# Side-chain edits in a minibinder against an ArnR1-like winged helix-turn-helix protein

Target, an ArnR1-like winged helix-turn-helix domain-containing protein (possibly one domain of it) from a Candidatus Bathyarchaeota archaeon: MMKALLEFLSSGKRRSRLEIYMDVLRIIGSGVNKPTRIMFAANLSWRALKEIIADLERSGLIECKNVKDHTRIFITDKGRLVLRNLEAISAELVMLNAAPSMQFKQLANRRMLNEYGKY

Starting binder, 92 residues: PSSSSSEARAELVARLRRLLRLLANLLRLLNRMNRDEGDEDAARRAIDEFERRSESLIESIAESAASGEFSFSSFKDRFARFLEERFAEDDD

Predicted starting complex, target first:
Amino acid sequence: MMKALLEFLSSGKRRSRLEIYMDVLRIIGSGVNKPTRIMFAANLSWRALKEIIADLERSGLIECKNVKDHTRIFITDKGRLVLRNLEAISAELVMLNAAPSMQFKQLANRRMLNEYGKY
Amino acid sequence: PSSSSSEARAELVARLRRLLRLLANLLRLLNRMNRDEGDEDAARRAIDEFERRSESLIESIAESAASGEFSFSSFKDRFARFLEERFAEDDD
């Protein structure tokens, strides 16, 4: 989990590892318990899903159970609490990223004047 | 500095404090399941140190924001290094 947070803080344009972990937890928490269906819903390769599932299980956020020779995956109560905490963290990071910078605002009026002149 | 700059800085500090409190809560949630250390007092001291160092980090960032040099990218780099230093100590 801490590694995923560090990667999220460093991530660029692609869906970060933290966002992928949160997506998988949300999908499992909504009642999707078959690994292949989780893979499709999360838009992951099989290898990536197996790594995430192993990490989530090791952290106690999900349980993997055998039901009639099939693996079924369930979110734990701890998993729900961690997901909510991660969603709050993600929301604060979005707000921090949206905070105005001097470079972002400095030329807004100038761009409007330039576009007017193109017409 | 203008009052608009002071308000932006205050909002930044408030959001950083909220973020660090959420991270401390996350560490407490995950640390209660970390059986490798087996020492609850050591885990509590580590979280308390994280919170103390986080306040120092916030003060440093607020100083940068007052000079008008705040960057979210720079914040992420400083914070990631701060967390890596914490992990490196745990690996010893």

The site is largely helical and hydrophobic. Binder helix 1 runs along target Val82, Leu86, Ile89, Leu93 and Leu96, with its Arg15 and Arg18 forming salt bridges to target Glu92. Helix 3 covers target Leu6, Leu9, Leu93 and Leu96. All structures and outcomes here come from prediction, and real binding may differ.

Each round edits the template, the best design so far, and is compared with it. Residues belong to the binder unless marked as the target's.

## Round 1

Leu16 to Phe, Leu23 to Glu and Leu83 to Gln are together predicted to diminish binding. The leucines touch target Leu96, Leu5/Ile89 and Leu6, respectively, and the variant cannot be placed reliably. Putting polar groups against hydrocarbon is a plausible cost, although the bulkier Phe16 may contribute. The starting design remains the template.

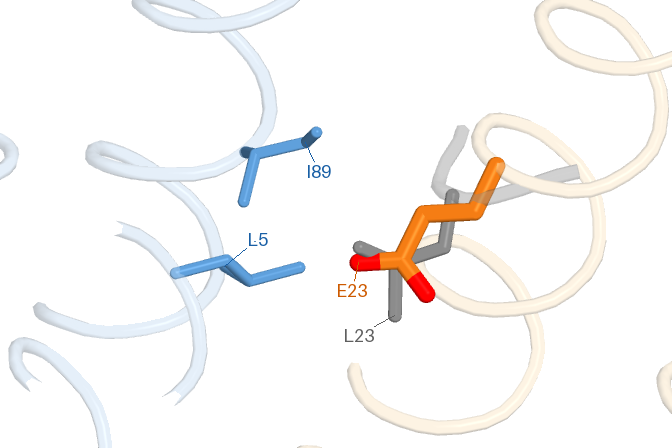
Leu23 to Glu, overlaid on the earlier pose near target Leu5 and Ile89, with the old side chain gray, the new orange and target residues blue. These views use one predicted model apiece and draw its polar contacts as dashes; the description keeps to bonds found in a majority of the models.

## Round 2

The calculation favors Phe70 to Tyr with Phe72 to Tyr. Loop residue Phe70 has no consistent partner, whereas Tyr70 hydrogen-bonds to the backbone of target Leu96, suggesting a use for the added hydroxyl. Tyr72 keeps the contacts of Phe72 with target Leu93, Leu96 and Asn97, and Phe75 now also meets both leucines. Both edits enter the template.

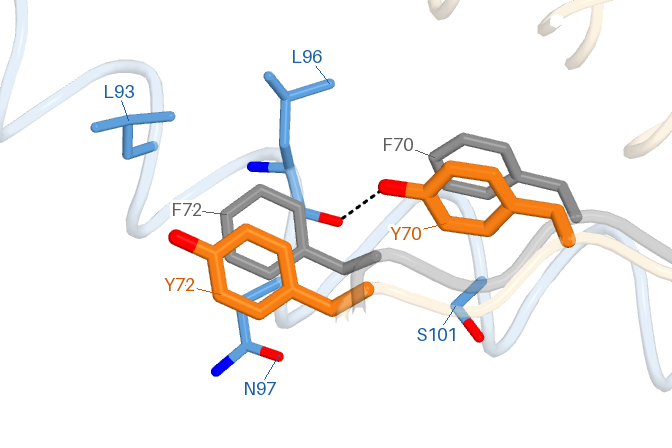
Phe70 to Tyr and Phe72 to Tyr near target Leu93, Leu96, Asn97 and Ser101, with the old binder overlaid on the new pose.

## Round 3

Ser5 to Leu, Lys76 to Arg and Asp91 to Ile are predicted to boost binding. Ser5 only grazes target Leu107, while Leu5 lies against target Leu107, Ala108 and Arg111, extending the interface at the start of helix 1. Arg76 adds target Ser10 to the existing Leu9 contact, and Ile91 reaches target Leu6, where Asp91 had no regular partner. Added nonpolar contact may explain the shared gain. All three are carried forward.

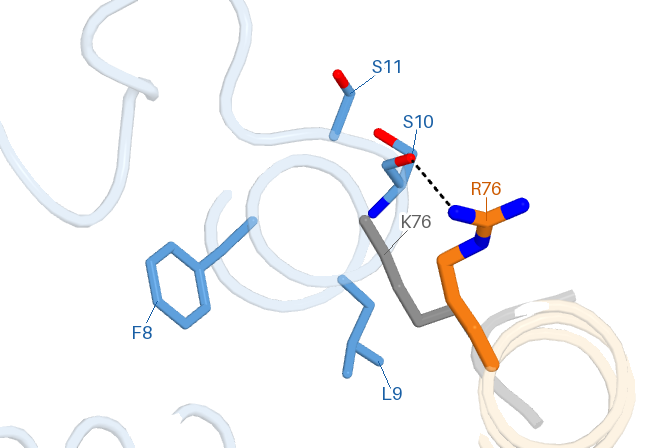
Lys76 to Arg beside target Phe8, Leu9, Ser10 and Ser11.

## Round 4

Tyr72 to Ser, Phe75 to Leu and Phe79 to Val are disfavored by the calculation. Ser72 gives up target Leu96 and Asn97, while positions 75 and 79 lose their hold on target Leu93/Leu96 and Leu9. The binder shifts, and helix 1 loses contacts with target Phe104 and Leu107. Shrinking three aromatics at once probably leaves this face underfilled, and the edits are dropped.

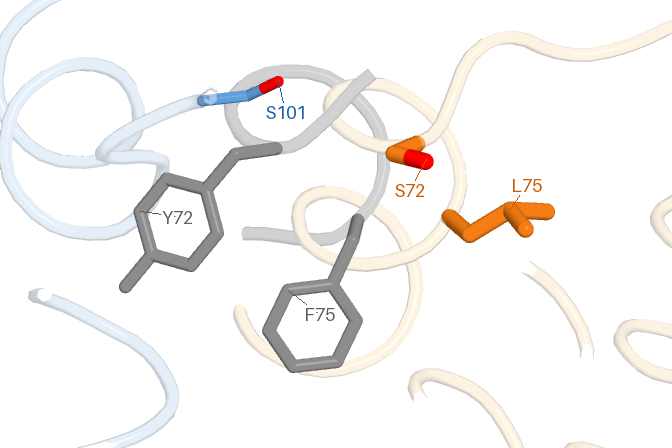
Tyr72 to Ser and Phe75 to Leu near target Ser101, with the old binder overlaid on the new pose.

## Round 5

Leu5 to Glu, Leu19 to Asn and Tyr72 to Ala are predicted to diminish binding sharply. No dependable pose emerges. In the template, Leu5 covers target Leu107, Leu19 sits against target Ile89, Glu92 and Leu93, and Tyr72 covers target Leu96 and Asn97. Stripping nonpolar surface from three separate places is the likely cause. The template stands.

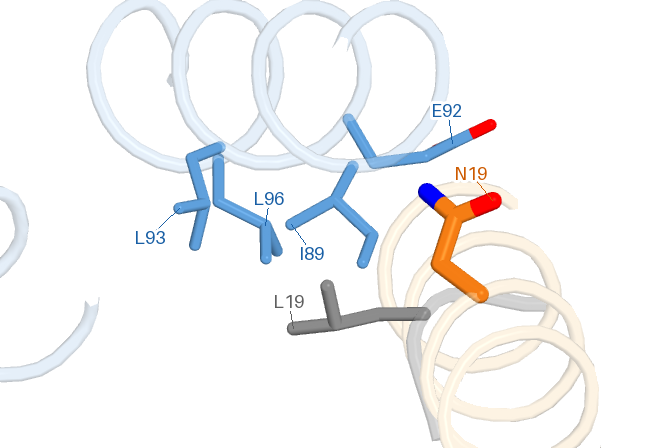
Leu19 to Asn, overlaid on the earlier pose near target Ile89, Glu92, Leu93 and Leu96.

## Round 6

Phe75 to Leu, Phe79 to Leu and Glu84 to Arg are favored by the calculation. The contacts do not explain why: Leu75 keeps target Leu96 but loses Leu93, Leu79 exchanges target Leu9 for a glancing touch on Leu93, and Arg84 meets target Leu6 as Glu84 did. Since Leu75 also appears in round 4, that loss more likely involves Ser72, Val79 or the combination. This variant becomes the template.

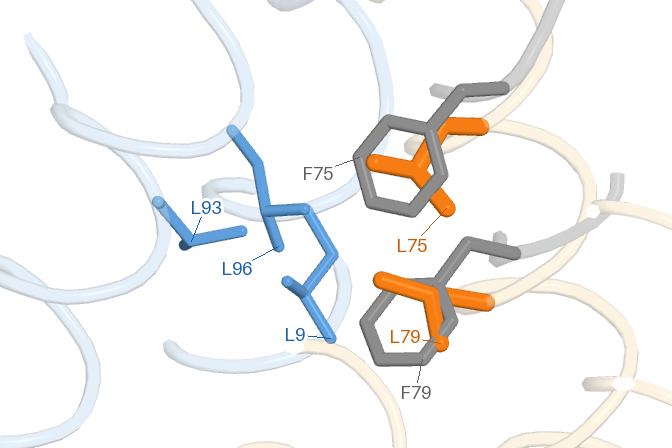
Phe75 to Leu and Phe79 to Leu near target Leu9, Leu93 and Leu96.

## Round 7

Ser4 to Ala, Asn25 to Arg and Asp48 to Glu leave predicted binding about the same. Position 4 skims target Leu107 either way, Arg25 brushes target Leu81 as well as Asn85, and position 48 makes no lasting contact. These positions appear peripheral, and the edits are not kept.

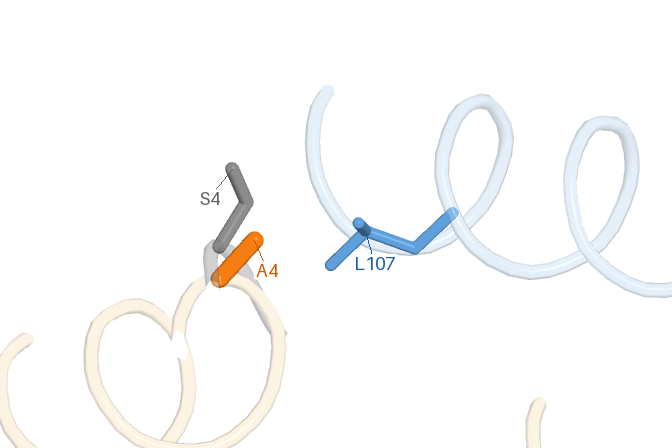
Ser4 to Ala beside target Leu107.

## Round 8

The calculation disfavors Tyr72 to Leu with Arg76 to Gln. Leu72 retains target Asn97 but loses Leu93 and Leu96, and Tyr70 comes away from target Pro100. Gln76 still touches target Leu9, although its backbone hydrogen-bond partner changes from Leu9 to target Phe8. Hydrophobicity alone may be insufficient at position 72, where a ring spans more surface. Neither edit is retained.

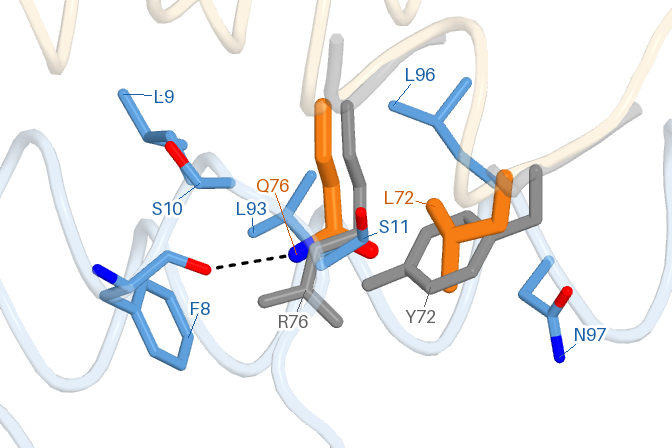
Tyr72 to Leu and Arg76 to Gln among target Phe8, Leu9, Ser10, Ser11, Leu93, Leu96 and Asn97.

## Round 9

Leu5 to Lys, Arg15 to Lys and Ala66 to Leu are predicted to diminish binding greatly. Leu5 rests on target Phe104 in the current template, and Lys5 loses that contact. Lys15 keeps its charge and target Leu96, yet loses target Met95 and the Glu92 salt bridge, perhaps for lack of arginine's reach and broad guanidinium group. Leu66 gains firmer contact with target Phe104, but the set is discarded.

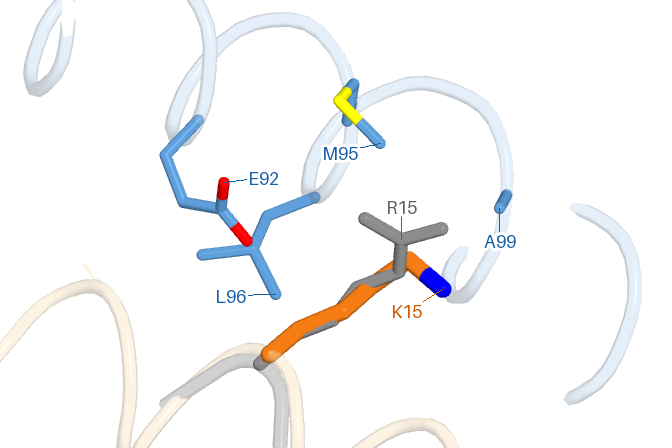
Arg15 to Lys near target Glu92, Met95, Leu96 and Ala99.

## Round 10

Leu5 to Asn, Leu22 to Lys and Ala66 to Lys are strongly disfavored. Asn5 and Lys66 make no sustained target contact, and target Phe104 loses both Leu5 and Ala65. Lys22 keeps target Ala88 but trades Ile89 for Glu92, without a salt bridge. Polar groups seem poor replacements at these nonpolar patches, and the template is unchanged.

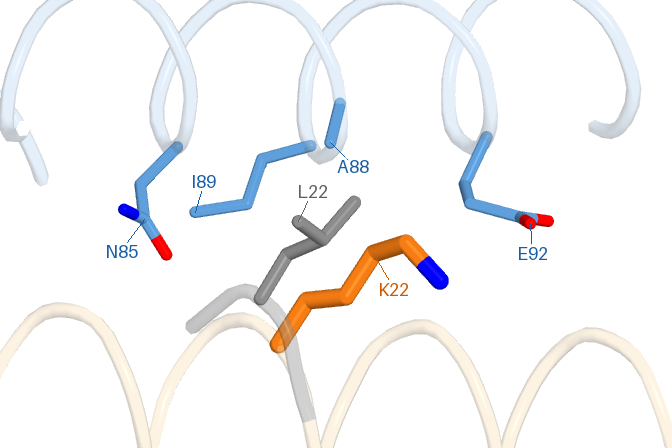
Leu22 to Lys near target Asn85, Ala88, Ile89 and Glu92.

## Round 11

Glu11 to Lys, Leu83 to Phe and Phe87 to Tyr make little difference to predicted binding. Lys11 loses a faint contact with target Gln103. Phe83 meets target Leu9 more fully than Leu83 did, while Tyr87 loosens against target Met2. Small gains and losses may cancel, and none is adopted.

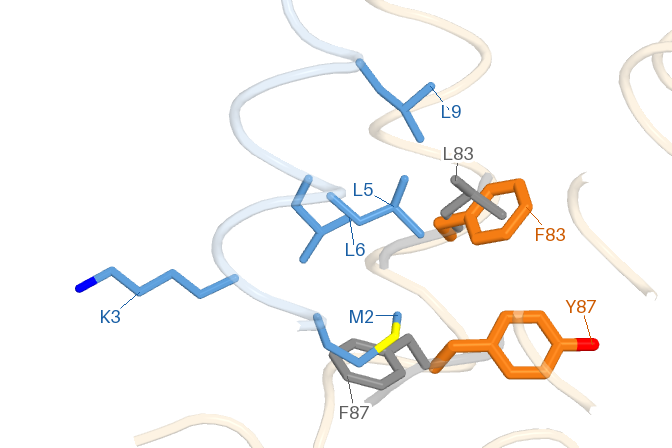
Leu83 to Phe and Phe87 to Tyr near target Met2, Lys3, Leu5, Leu6 and Leu9.

## Round 12

With Leu22 to Ile, Tyr72 to Asp and Ala80 to Leu, predicted binding is greatly diminished. The variant has no trustworthy pose, so any explanation rests on the template. Asp72 would bring a charge to target Leu93 and Leu96, Leu80 might crowd target Leu9 and Ser10, and the branching of Ile22 might alter the fit at target Ala88 and Ile89. All three are set aside.

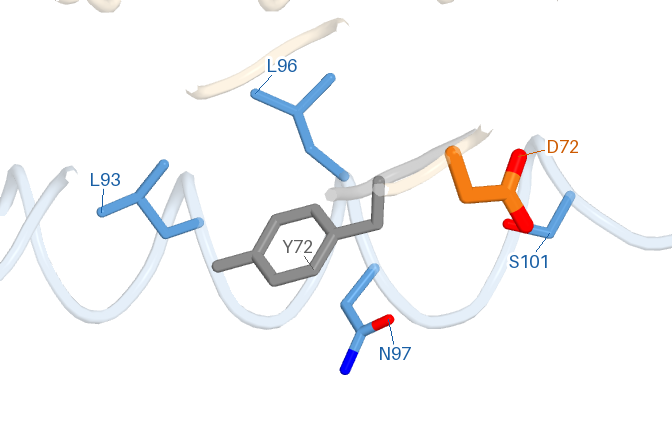
Tyr72 to Asp, overlaid on the earlier pose near target Leu93, Leu96, Asn97 and Ser101.

## Round 13

The calculation strongly disfavors Leu12 to Ile, Leu23 to Val and Tyr72 to Thr. Ile12 loses target Pro100 and Phe104, Val23 only grazes target Leu5 and Ile89, and Thr72 leaves target Leu93 and Leu96 while keeping Asn97 and gaining Pro100. Target Phe104 also loses Leu5, Ala8 and Ala65. These β-branched residues may lack the reach of those they replace, and they suit helices less well. The template stays.

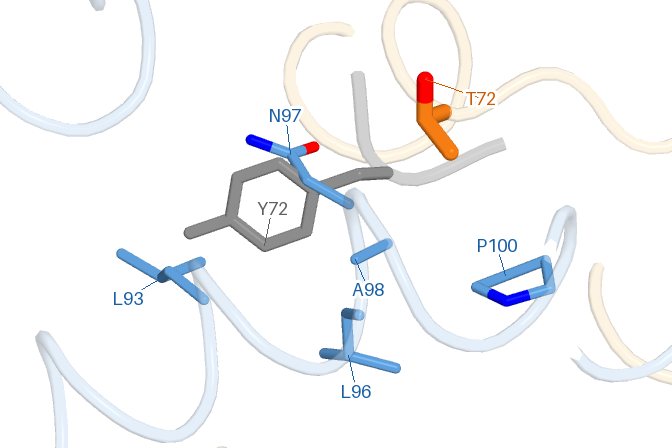
Tyr72 to Thr near target Leu93, Leu96, Asn97, Ala98 and Pro100.

## Round 14

Arg9 to Glu and Leu83 to Gln are predicted to diminish binding severely. The binder's placement becomes uncertain, which the original light contacts do not explain: Arg9 skims target Phe104, and Leu83 skims target Leu5, Leu6 and Leu9. Gln83 also features in round 1, whereas Phe83 is tolerated in round 11, hinting that this position needs to be nonpolar. Both edits are dropped.

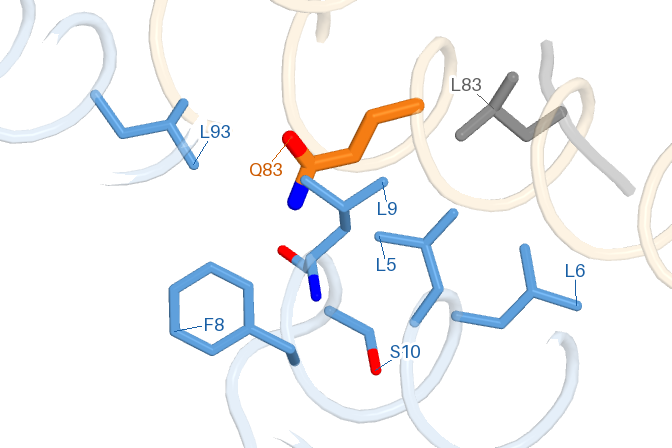
Leu83 to Gln, overlaid on the earlier pose near target Leu5, Leu6, Phe8, Leu9, Ser10 and Leu93.

## Round 15

Arg18 to Pro with Leu30 to Phe is heavily disfavored by the calculation. Pro18 loses the salt bridge to target Glu92 and, lacking a backbone amide hydrogen, may distort helix 1. Phe30 adds target Met2 to the existing Met1 contact, but Leu5 leaves target Phe104. Proline is the likelier liability, though it is not tested alone. The pair is not kept.

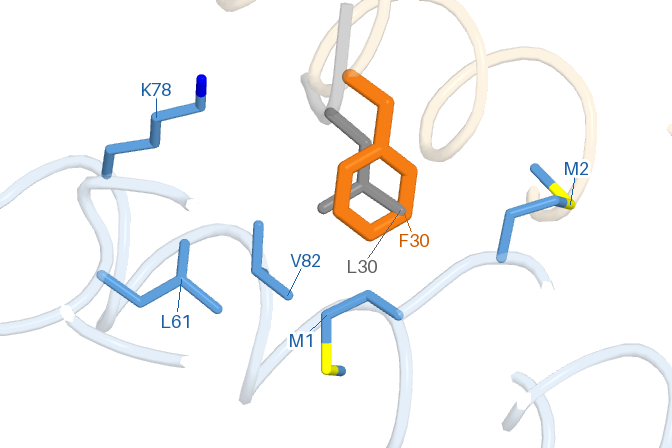
Leu30 to Phe near target Met1, Met2, Leu61, Lys78 and Val82.

## Round 16

Leu22 to Phe and Ala65 to Asp are predicted to diminish binding markedly. Phe22 preserves contact with target Ala88 and Ile89, whereas Asp65, in helix 2, loses target Phe104. Ala8 also leaves that ring, and Tyr70 loses target Pro100 and its hydrogen bond to target Leu96. A carboxylate beside the ring may unsettle this whole end of the interface. The template carries on unedited.

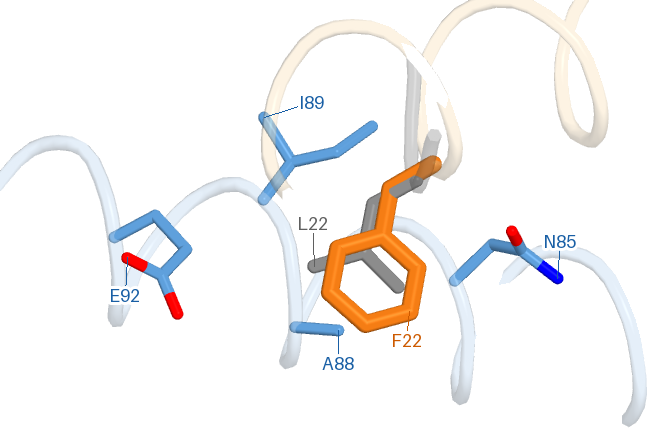
Leu22 to Phe near target Asn85, Ala88, Ile89 and Glu92.

## Round 17

Asn25 to Arg and Arg32 to Glu are roughly neutral in the calculation. Arg25 again brushes target Leu81 and Asn85. Glu32 comes near target Lys78, where Arg32 had no stable partner, but forms no salt bridge, and Leu29 loses its backbone hydrogen bond to that lysine. Complementary charge seems to offer little at this edge, and neither edit is adopted.

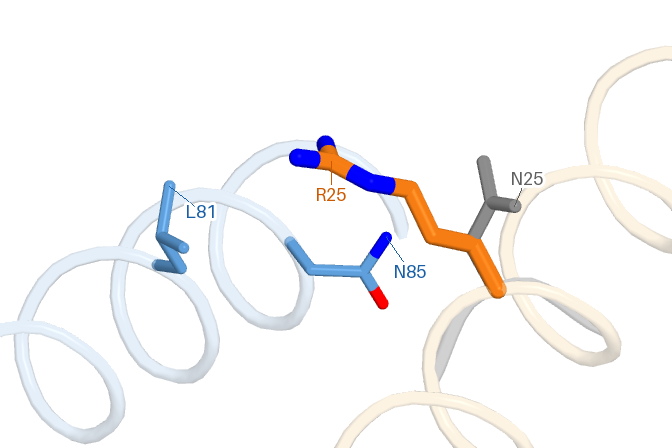
Asn25 to Arg beside target Leu81 and Asn85.

## Round 18

Ser4 to Ala with Tyr72 to Phe leaves predicted binding essentially unchanged. Ala4 still just touches target Leu107, and Phe72 covers target Leu93, Leu96 and Asn97 as tyrosine does. The ring therefore seems to matter more than the hydroxyl, which points to Tyr70 as the likelier source of the gain in round 2. The template keeps Ser4 and Tyr72.

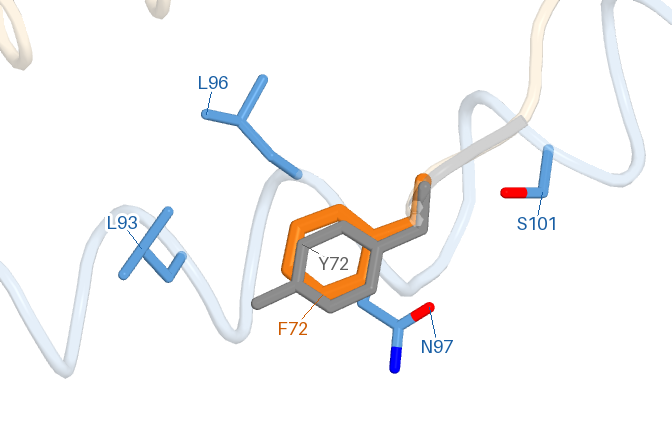
Tyr72 to Phe near target Leu93, Leu96, Asn97 and Ser101.

## Round 19

Tyr72 to Phe, Arg76 to Lys and Ile91 to Glu are neither favored nor disfavored. Phe72 again preserves the ring's contacts, and Lys76 stays against target Leu9 without the backbone hydrogen bond. Ile91 has no persistent contact in this template, and Glu91 merely grazes target Lys3. This tolerance suggests that Leu5 supplies much of the gain in round 3. The template is retained.

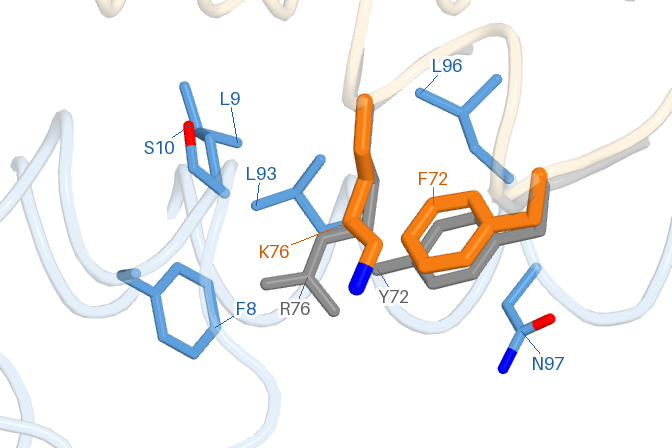
Tyr72 to Phe and Arg76 to Lys near target Phe8, Leu9, Ser10, Leu93, Leu96 and Asn97.

## The final design and what the target asks of a binder

The best design is the template from round 6, which has a confidently modelled interface and is strongly favored over the start. It carries Leu5, Tyr70, Tyr72, Leu75, Arg76, Leu79, Arg84 and Ile91.

Final binder: PSSSLSEARAELVARLRRLLRLLANLLRLLNRMNRDEGDEDAARRAIDEFERRSESLIESIAESAASGEYSYSSLRDRLARFLRERFAEDID

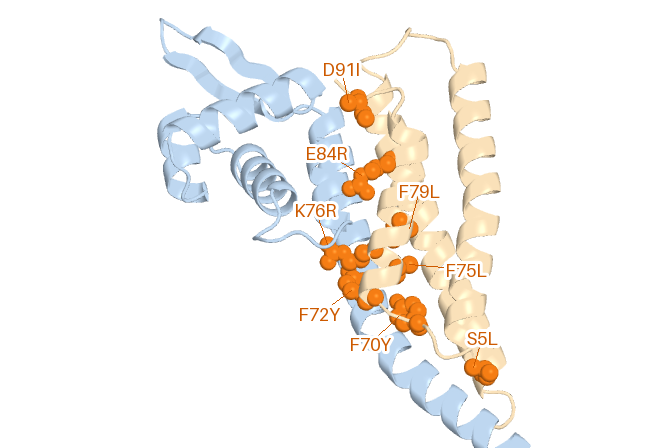
The final complex, with the target pale blue, the binder pale orange and side chains that differ from the start as orange spheres.

Because every round combines edits, preferences at single positions are inferences. The predictions favor a long nonpolar face on helix 1, with leucines at 19, 22, 23 and 26 around target Ile89 and at 16 against target Leu96. Leu5, Leu12 and the small Ala8 and Ala65 surround target Phe104. Arginines at 15 and 18 pair with target Glu92.

Beyond helix 1, they favor Tyr70 for its hydrogen bond to the backbone of target Leu96, and either Tyr or Phe at 72 across target Leu93, Leu96 and Asn97. Leucine serves at 75 and 79, Arg or Lys at 76 against target Leu9, and Leu or Phe at 83. Positions 4, 11, 25, 32, 48 and 91 appear tolerant.

The changes to avoid, according to the predictions, are losing the ring at 72, adding charged or polar groups against target Phe104 or Ile89, swapping interface leucines for β-branched residues, shortening Arg15 and placing proline within helix 1.